# Fitting a Nanobody to a Bacterial PINc Protein

A phenylalanine stands out at this binding site, an oily ring among lysines, serines and a few aliphatic side chains. It belongs to our target, the bacterial nucleotide binding protein PINc.

Target sequence: MKVVLDTNVLVSGLLKAFSSAGTIVRMISAGSLTVVYDARIISEYRDVLHRPKFGFKPSEVEALLAQIKAEGITANVQPLQFALPDKDDEPFLEASLAEKAILVTGNKKHYTIPTNLNIQILSPSEFLNLWQRENN

Starting nanobody: EVKLVESGGGLVQPGGSLRLSCAASGFTFSSAIMGWYRQTPGKQRDLVADISLGGSPYYGDSVKGRFTISRDNTKNTVYLQMNSLKPEDTAVYYCAALVVNEALEEYWGQGTQVTVSS

Structure prediction before any mutation:
Amino acid sequence: MKVVLDTNVLVSGLLKAFSSAGTIVRMISAGSLTVVYDARIISEYRDVLHRPKFGFKPSEVEALLAQIKAEGITANVQPLQFALPDKDDEPFLEASLAEKAILVTGNKKHYTIPTNLNIQILSPSEFLNLWQRENN
Amino acid sequence: EVKLVESGGGLVQPGGSLRLSCAASGFTFSSAIMGWYRQTPGKQRDLVADISLGGSPYYGDSVKGRFTISRDNTKNTVYLQMNSLKPEDTAVYYCAALVVNEALEEYWGQGTQVTVSS
Repeated sequence: MKVVLDTNVLVSGLLKAFSSAGTIVRMISAGSLTVVYDARIISEYRDVLHRPKFGFKPSEVEALLAQIKAEGITANVQPLQFALPDKDDEPFLEASLAEKAILVTGNKKHYTIPTNLNIQILSPSEFLNLWQRENN
Repeated sequence: EVKLVESGGGLVQPGGSLRLSCAASGFTFSSAIMGWYRQTPGKQRDLVADISLGGSPYYGDSVKGRFTISRDNTKNTVYLQMNSLKPEDTAVYYCAALVVNEALEEYWGQGTQVTVSS
């Protein structure tokens, strides 16, 4: 199952290990997910996860990013034909479209998309419910 | 409804002290990273200090050793003890909460004025 993860899923999951986002981070560490990314996405993960206010160990952040890159897929993206409210969210949607991956985000309202796009945008909890149905 | 209410600002002489308080409601306080920011006219808000879910503080370079951030999860309150105040500390001080949920939502108070002047 291919996924694109909004950066805040990783932040929330590292801050709260027993949340839905925390389960997704553990699934990455276990090699259970194919994370779709490009260079912009990895750069944002690195920038955000190293911010001092989160208190993450740099070695643990880099280990997570290495696991994502080792088990994941680099997307060859096309620019969107429309704008999102925040341009920094566009790489995540572009990568999801390129690989037909599920976009996982706690902020679905940030992804105002045309109704004719065939894409699944799920919260962390919605994603885990889907994953459980598909793997039982 | 999320509310952040700052108090404790005022006028103080250089070398003086103030203690700011921020009372929070409308979210699980223990699940938020709390912080203090400040802004002078014409400039962006600057981080003064923040404090993690577990109580680990972080300080901006200009306030290290002079300011202390703390939190009391039983009172849903974050504090900023400001010692050895300087004229350059004059600003509006804002309380901020980063609520650790799936959305990672950020909320701001209305601010309290701190003025350091002789």

Every structure and verdict here is a computed estimate of how well the interface fits, with no experiment behind it. Residues are numbered sequentially along each chain, not by an antibody scheme.

The nanobody begins with all three binding loops on the target. CDR1 meets the target's Leu15, Lys16 and Phe54, and CDR2 lies against its Pro52 and Lys53. CDR3 reaches from the target helix carrying Asn8, Val11 and Ser12 across to Lys109 and Ser125. Each mutant is made from, and compared with, the best design so far, which we call the template.

## 1. E105W

Problem: What happens when E105W puts a tryptophan into CDR3?

Solution: The swap is expected to hurt binding, so the template stays. The binder's Glu105 forms a salt bridge with target Lys109, which a bulky, neutral ring cannot do. The mutant's position on the target is too uncertain to assign new contacts.

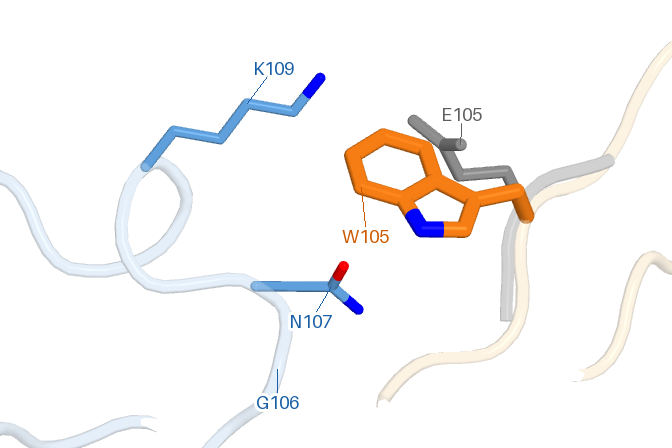
E105W near target Gly106, Asn107 and Lys109, with the old side chain in gray, the new one in orange and target residues in blue. In every panel, a dashed line is a polar contact in that particular model; the description keeps to bonds found in a majority of the models.

## 2. E105Y

Problem: How does another aromatic swap, E105Y, fare?

Solution: Predicted binding is about the same, and the template is kept. Tyr105 trades the salt bridge for a hydrogen bond to the backbone of target Gly106. The binder's Ile33, Val100 and Leu104 gain contact with target Lys53, Ser12 and Phe54 respectively, while its Ala103 loses a backbone hydrogen bond to target Asn107. The salt bridge seems replaceable when other contacts compensate.

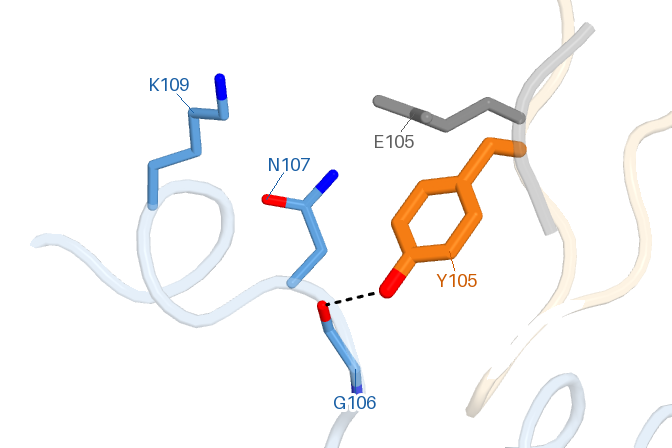
E105Y beside target Gly106, Asn107 and Lys109.

## 3. E102V

Problem: What does E102V, earlier in CDR3, do?

Solution: It is predicted to impair binding. The binder's Glu102 rests against target Pro124 and hydrogen-bonds to the backbone of the neighboring Ser125. No reliable arrangement emerges for the mutant, but valine is short and nonpolar, so losing that hydrogen bond is a likely cost.

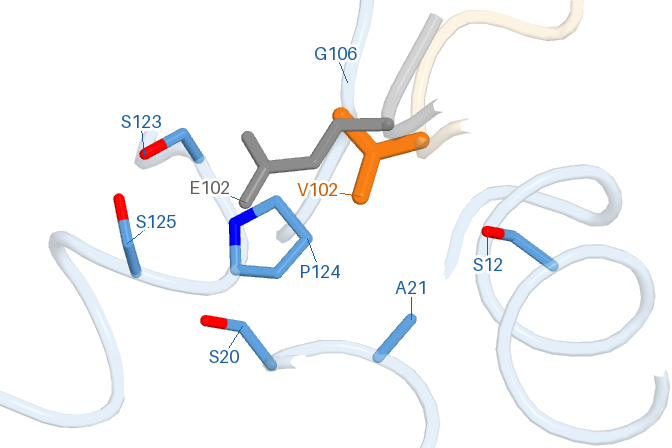
E102V with target residues including Ser123, Pro124 and Ser125.

## 4. E102D and L104D

Problem: What if E102D and L104D place two aspartates in CDR3?

Solution: The pair is expected to hurt binding, and the resulting complex is uncertain. Asp102 keeps its charge but may fall short of target Ser125. Asp104 puts a charge where leucine nestles against target Asn8 and Val11. Either swap, or both, could be responsible.

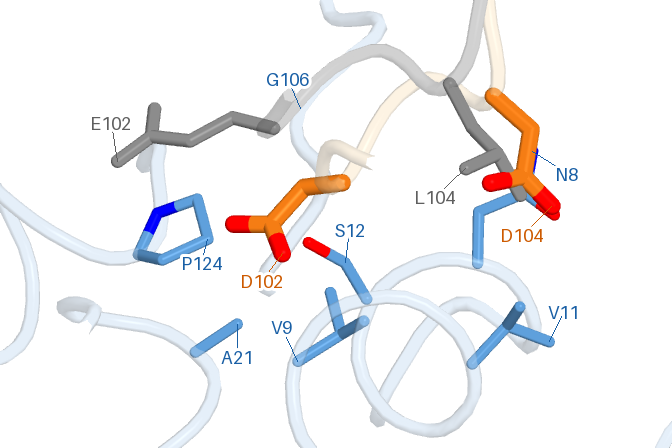
E102D and L104D laid onto the template's pose, near target Asn8, Val11 and Pro124.

## 5. L104I

Problem: Does moving a side-chain branch in CDR3, with L104I, matter?

Solution: Binding is expected to stay roughly level, so leucine remains. Ile104 still sits against target Asn8 and Val11, and both it and the binder's Val100 now touch target Ser12. The backbone hydrogen bond from binder Ala103 to target Asn107 disappears. This spot apparently accepts either hydrophobic shape.

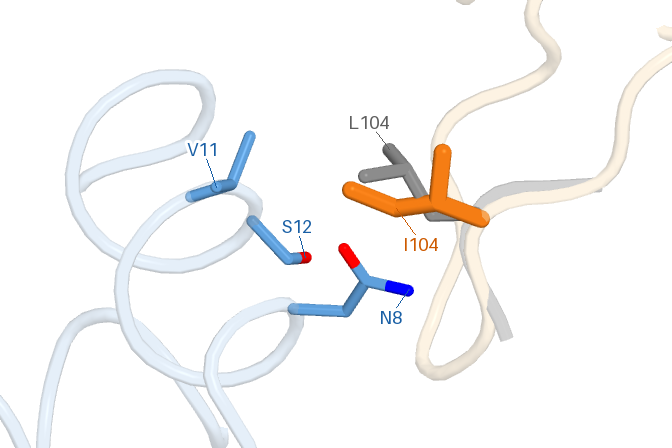
L104I alongside target Asn8, Val11 and Ser12.

## 6. V100I

Problem: What comes of adding one carbon to CDR3 with V100I?

Solution: Predicted binding hardly moves, and valine stays. Ile100 leans on target Leu15 and Lys16 as valine does, and shows a backbone hydrogen bond to that lysine. Both side chains plausibly suit a surface made of leucine and the hydrocarbon stem of lysine.

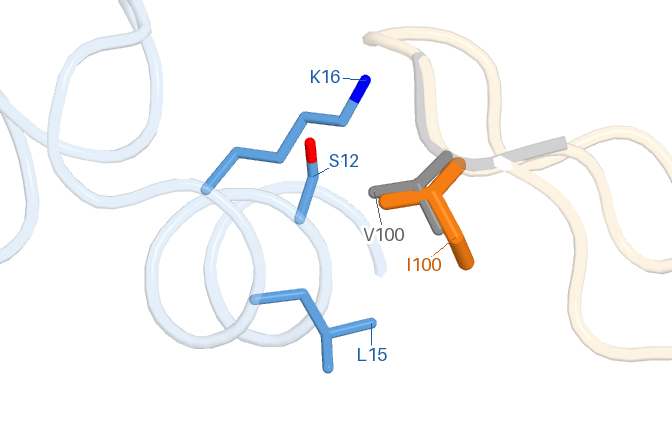
V100I next to target Ser12, Leu15 and Lys16.

## 7. A103S and L104N

Problem: How does CDR3 respond to two polar swaps, A103S and L104N?

Solution: Together they are predicted to impair binding. In the template, the backbone of Ala103 bonds to target Asn107, and Leu104 covers target Asn8 and Val11. The new contacts are unclear. Asparagine is probably a poorer partner for the valine, though its effect cannot be separated from the serine's.

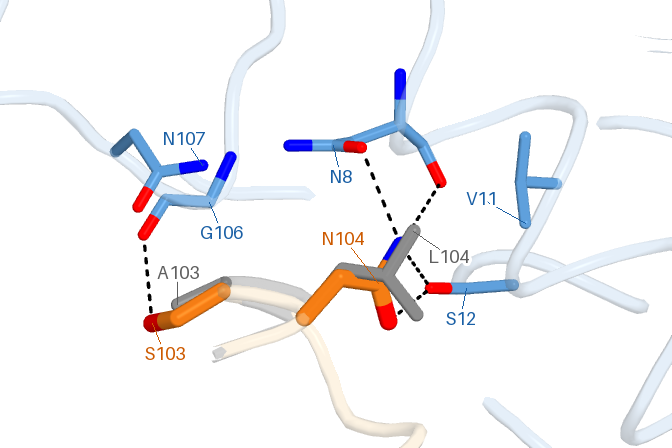
A103S and L104N among target Asn8, Val11, Ser12, Gly106 and Asn107.

## 8. E102R

Problem: What follows when E102R reverses a charge in CDR3?

Solution: This is expected to hurt binding badly, and the mutant cannot be placed with confidence. Glutamate can accept a hydrogen bond from the backbone of target Ser125, whereas arginine's side chain is a donor. Its extra length and positive charge may add to the mismatch.

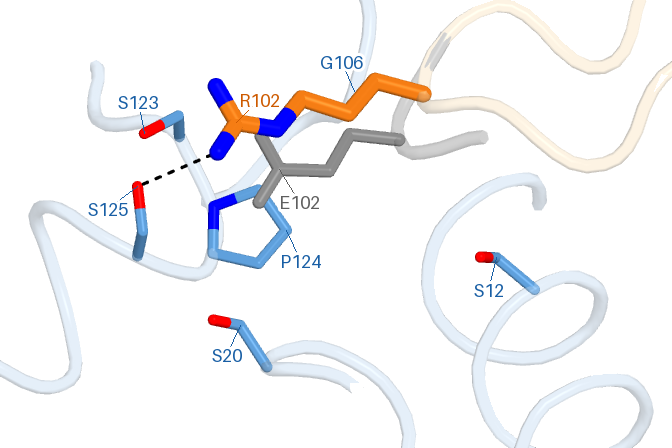
E102R in the vicinity of target Ser123, Pro124 and Ser125.

## 9. E105R

Problem: And the same reversal further along the loop, E105R?

Solution: It is predicted to impair binding severely. The binder's negative partner for target Lys109 becomes a positive neighbor. With no trustworthy geometry, repulsion is only an inference, but it would explain why arginine fares worse than neutral tyrosine or tryptophan.

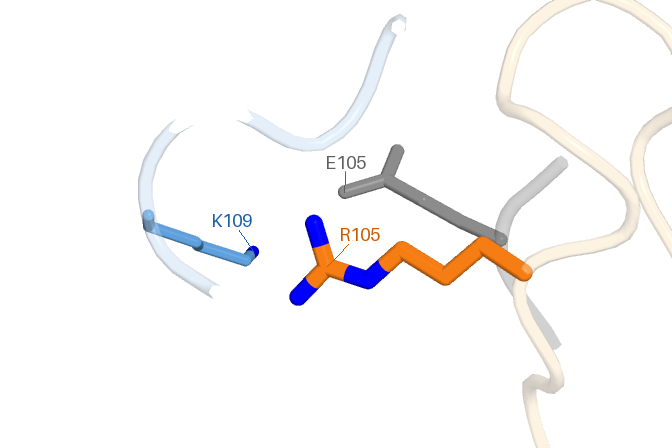
E105R laid onto the template's pose, with target Lys109.

## 10. E102Y

Problem: How does a ring with a hydroxyl perform in E102Y?

Solution: The swap is expected to hurt binding. Tyrosine can form hydrogen bonds, but its rigid, uncharged ring may not reproduce glutamate's fit against target Pro124 and Ser125. Where the ring would settle remains unresolved.

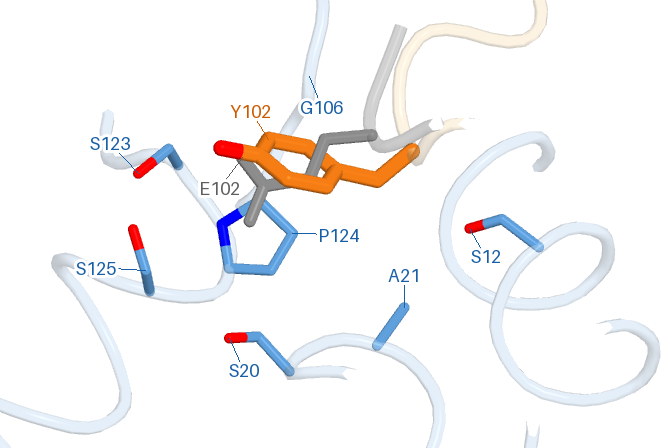
E102Y with nearby target residues, including Ser20, Pro124 and Ser125.

## 11. L104S

Problem: What is the effect of a small, polar side chain in L104S?

Solution: It is predicted to impair binding sharply, leaving no dependable picture of the complex. Serine probably cannot fill the space leucine occupies against target Asn8 and Val11. Since isoleucine is tolerated, this single swap suggests that the position needs hydrophobic bulk.

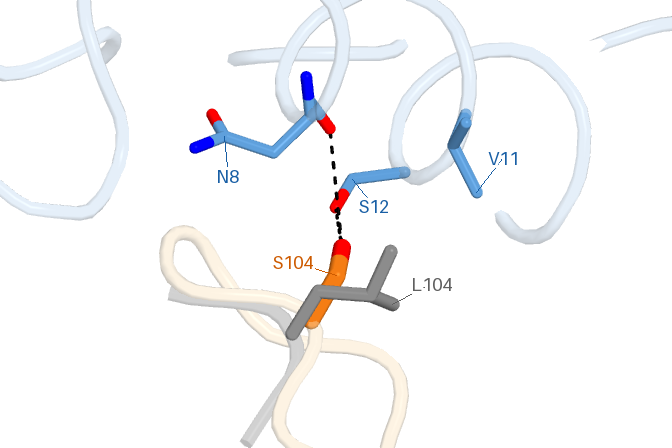
L104S by target Asn8, Val11 and Ser12.

## 12. D50P and L53W

Problem: What do D50P and L53W do in CDR2?

Solution: They are expected to hurt binding, so the starting design is still the template. The binder's Asp50 lies against target Lys53, while its own Leu53 only grazes target Leu15 and Lys16. Proline might strain the backbone, or tryptophan might crowd the interface. The mutant's placement is doubtful, and neither swap is tested alone.

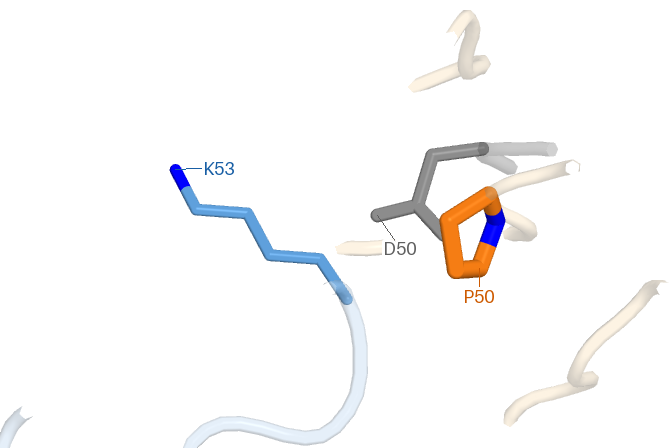
D50P shown with target Lys53.

## 13. V100M and N101S

Problem: How do the adjacent CDR3 swaps V100M and N101S turn out?

Solution: The combination is predicted to impair binding. In the template, Val100 touches target Leu15 and Lys16, and the backbone of Asn101 bonds to target Ser12. Flexible methionine may fit less neatly than valine or isoleucine, or serine may shift the loop. The new arrangement is too uncertain to decide.

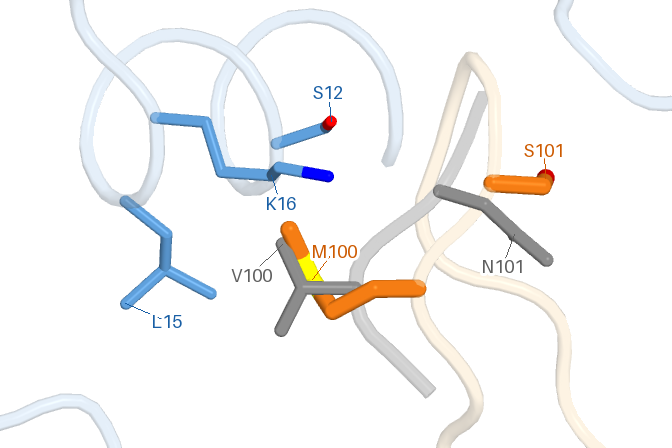
V100M and N101S near target Ser12, Leu15 and Lys16.

## 14. L98M and A103G

Problem: What about another CDR3 pair, L98M and A103G?

Solution: These swaps are predicted to improve binding, and the mutant becomes the template. Met98 keeps leucine's contact with target Phe54. Gly103 gives up alanine's backbone hydrogen bond to target Asn107 and merely brushes the surface.

The gains appear nearby: the binder's Val100 reaches target Ser12, its Glu102 hydrogen-bonds to target Ser123, and its Leu104 meets target Phe54. Glycine's flexibility or methionine's shape may let the loop settle, but the credit belongs to the pair.

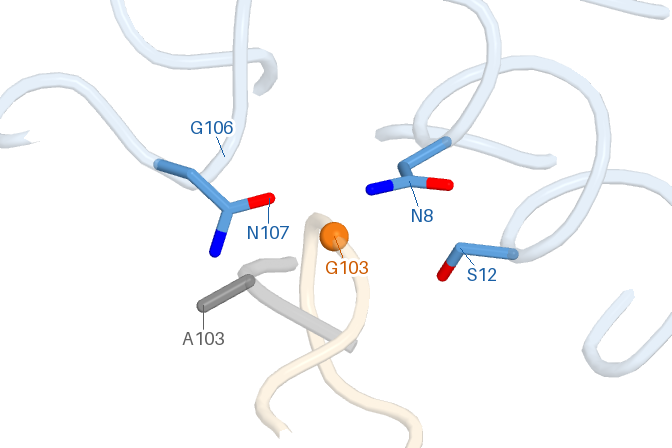
A103G amid target Asn8, Ser12, Gly106 and Asn107.

## 15. S31D

Problem: What happens when S31D adds a negative charge to CDR1?

Solution: It is expected to help binding and joins the template. Ser31 offers target Lys16 a hydrogen bond, whereas Asp31 lies against that lysine and forms a salt bridge. The charge pairing seems to outweigh the loss of a backbone hydrogen bond that the previous template makes from Val100 to the same lysine.

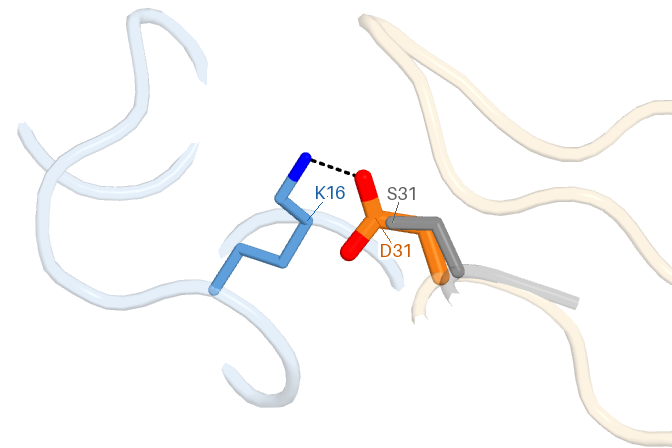
S31D beside target Lys16.

## 16. E102I

Problem: How does the updated template take E102I in CDR3?

Solution: The swap is expected to hurt binding greatly and is dropped. By now, Glu102 hydrogen-bonds to target Ser123 and Ser125, including the latter's backbone, while resting on target Pro124. The mutant has no convincing placement, probably because isoleucine's side chain can supply none of those hydrogen bonds.

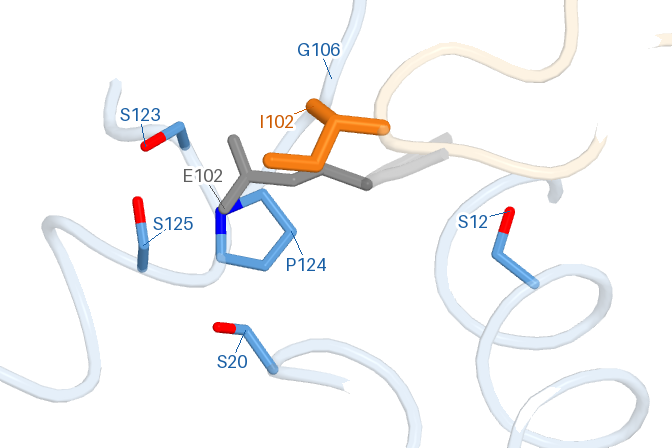
E102I with target residues including Ser12, Ser123, Pro124 and Ser125.

## 17. Y58R

Problem: What does exchanging a CDR2 ring for a long, charged chain do in Y58R?

Solution: It is predicted to improve binding and is carried forward. Tyr58 touches target Pro52, while Arg58 extends over both that proline and target Lys53, which the binder's Asp50 stops touching. Arginine's long stem may cover this patch better, though the contacts do not fully explain a gain beside another positive charge.

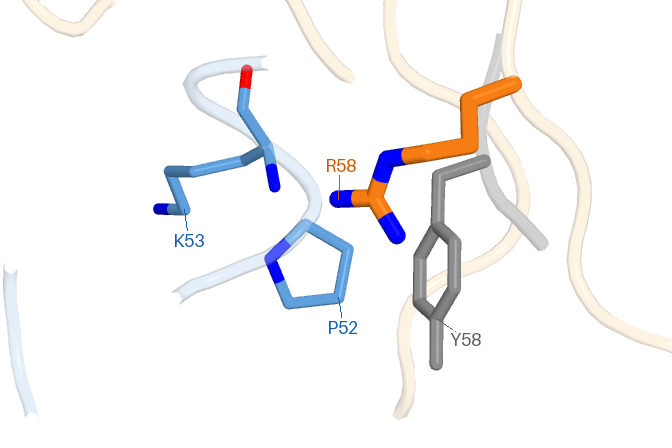
Y58R alongside target Pro52 and Lys53.

## The resulting design

The best design combines S31D, Y58R, L98M and A103G. Its predicted binding is far better than the starting nanobody's, with moderate confidence in the modelled interface.

Final sequence: EVKLVESGGGLVQPGGSLRLSCAASGFTFSDAIMGWYRQTPGKQRDLVADISLGGSPRYGDSVKGRFTISRDNTKNTVYLQMNSLKPEDTAVYYCAAMVVNEGLEEYWGQGTQVTVSS

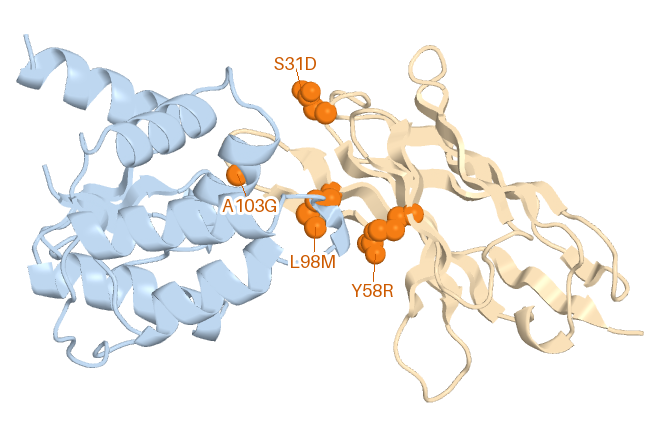
The final complex, with the target in pale blue, the binder in pale orange and side chains that differ from the start as orange spheres.

## What this target wants

The predictions favor an interface carried mainly by CDR3. Binder position 102 prefers glutamate, which reaches the target's Ser123 and Ser125. Position 104 suits leucine or isoleucine against target Asn8 and Val11, with the final leucine also meeting Phe54. Position 100 takes valine or isoleucine over target Leu15 and Lys16, beside the backbone bond from binder Asn101 to target Ser12. Methionine at 98 and glycine at 103 are favored as a pair, although neither is a main contact in the final complex.

In the other loops, the predictions favor aspartate at binder position 31 to pair with target Lys16, and arginine at 58 along target Pro52 and Lys53. The binder's Ile33, never varied, supplies another hydrophobic contact with target Phe54.

Binder position 105 accepts glutamate or tyrosine, and the final glutamate hydrogen-bonds to target Asn107 in place of its original salt bridge. The predictions argue against tryptophan there, against any tested replacement of Glu102, and against polar residues at 104. The heaviest predicted penalties come from arginine at 102 or 105, isoleucine at 102 and serine at 104.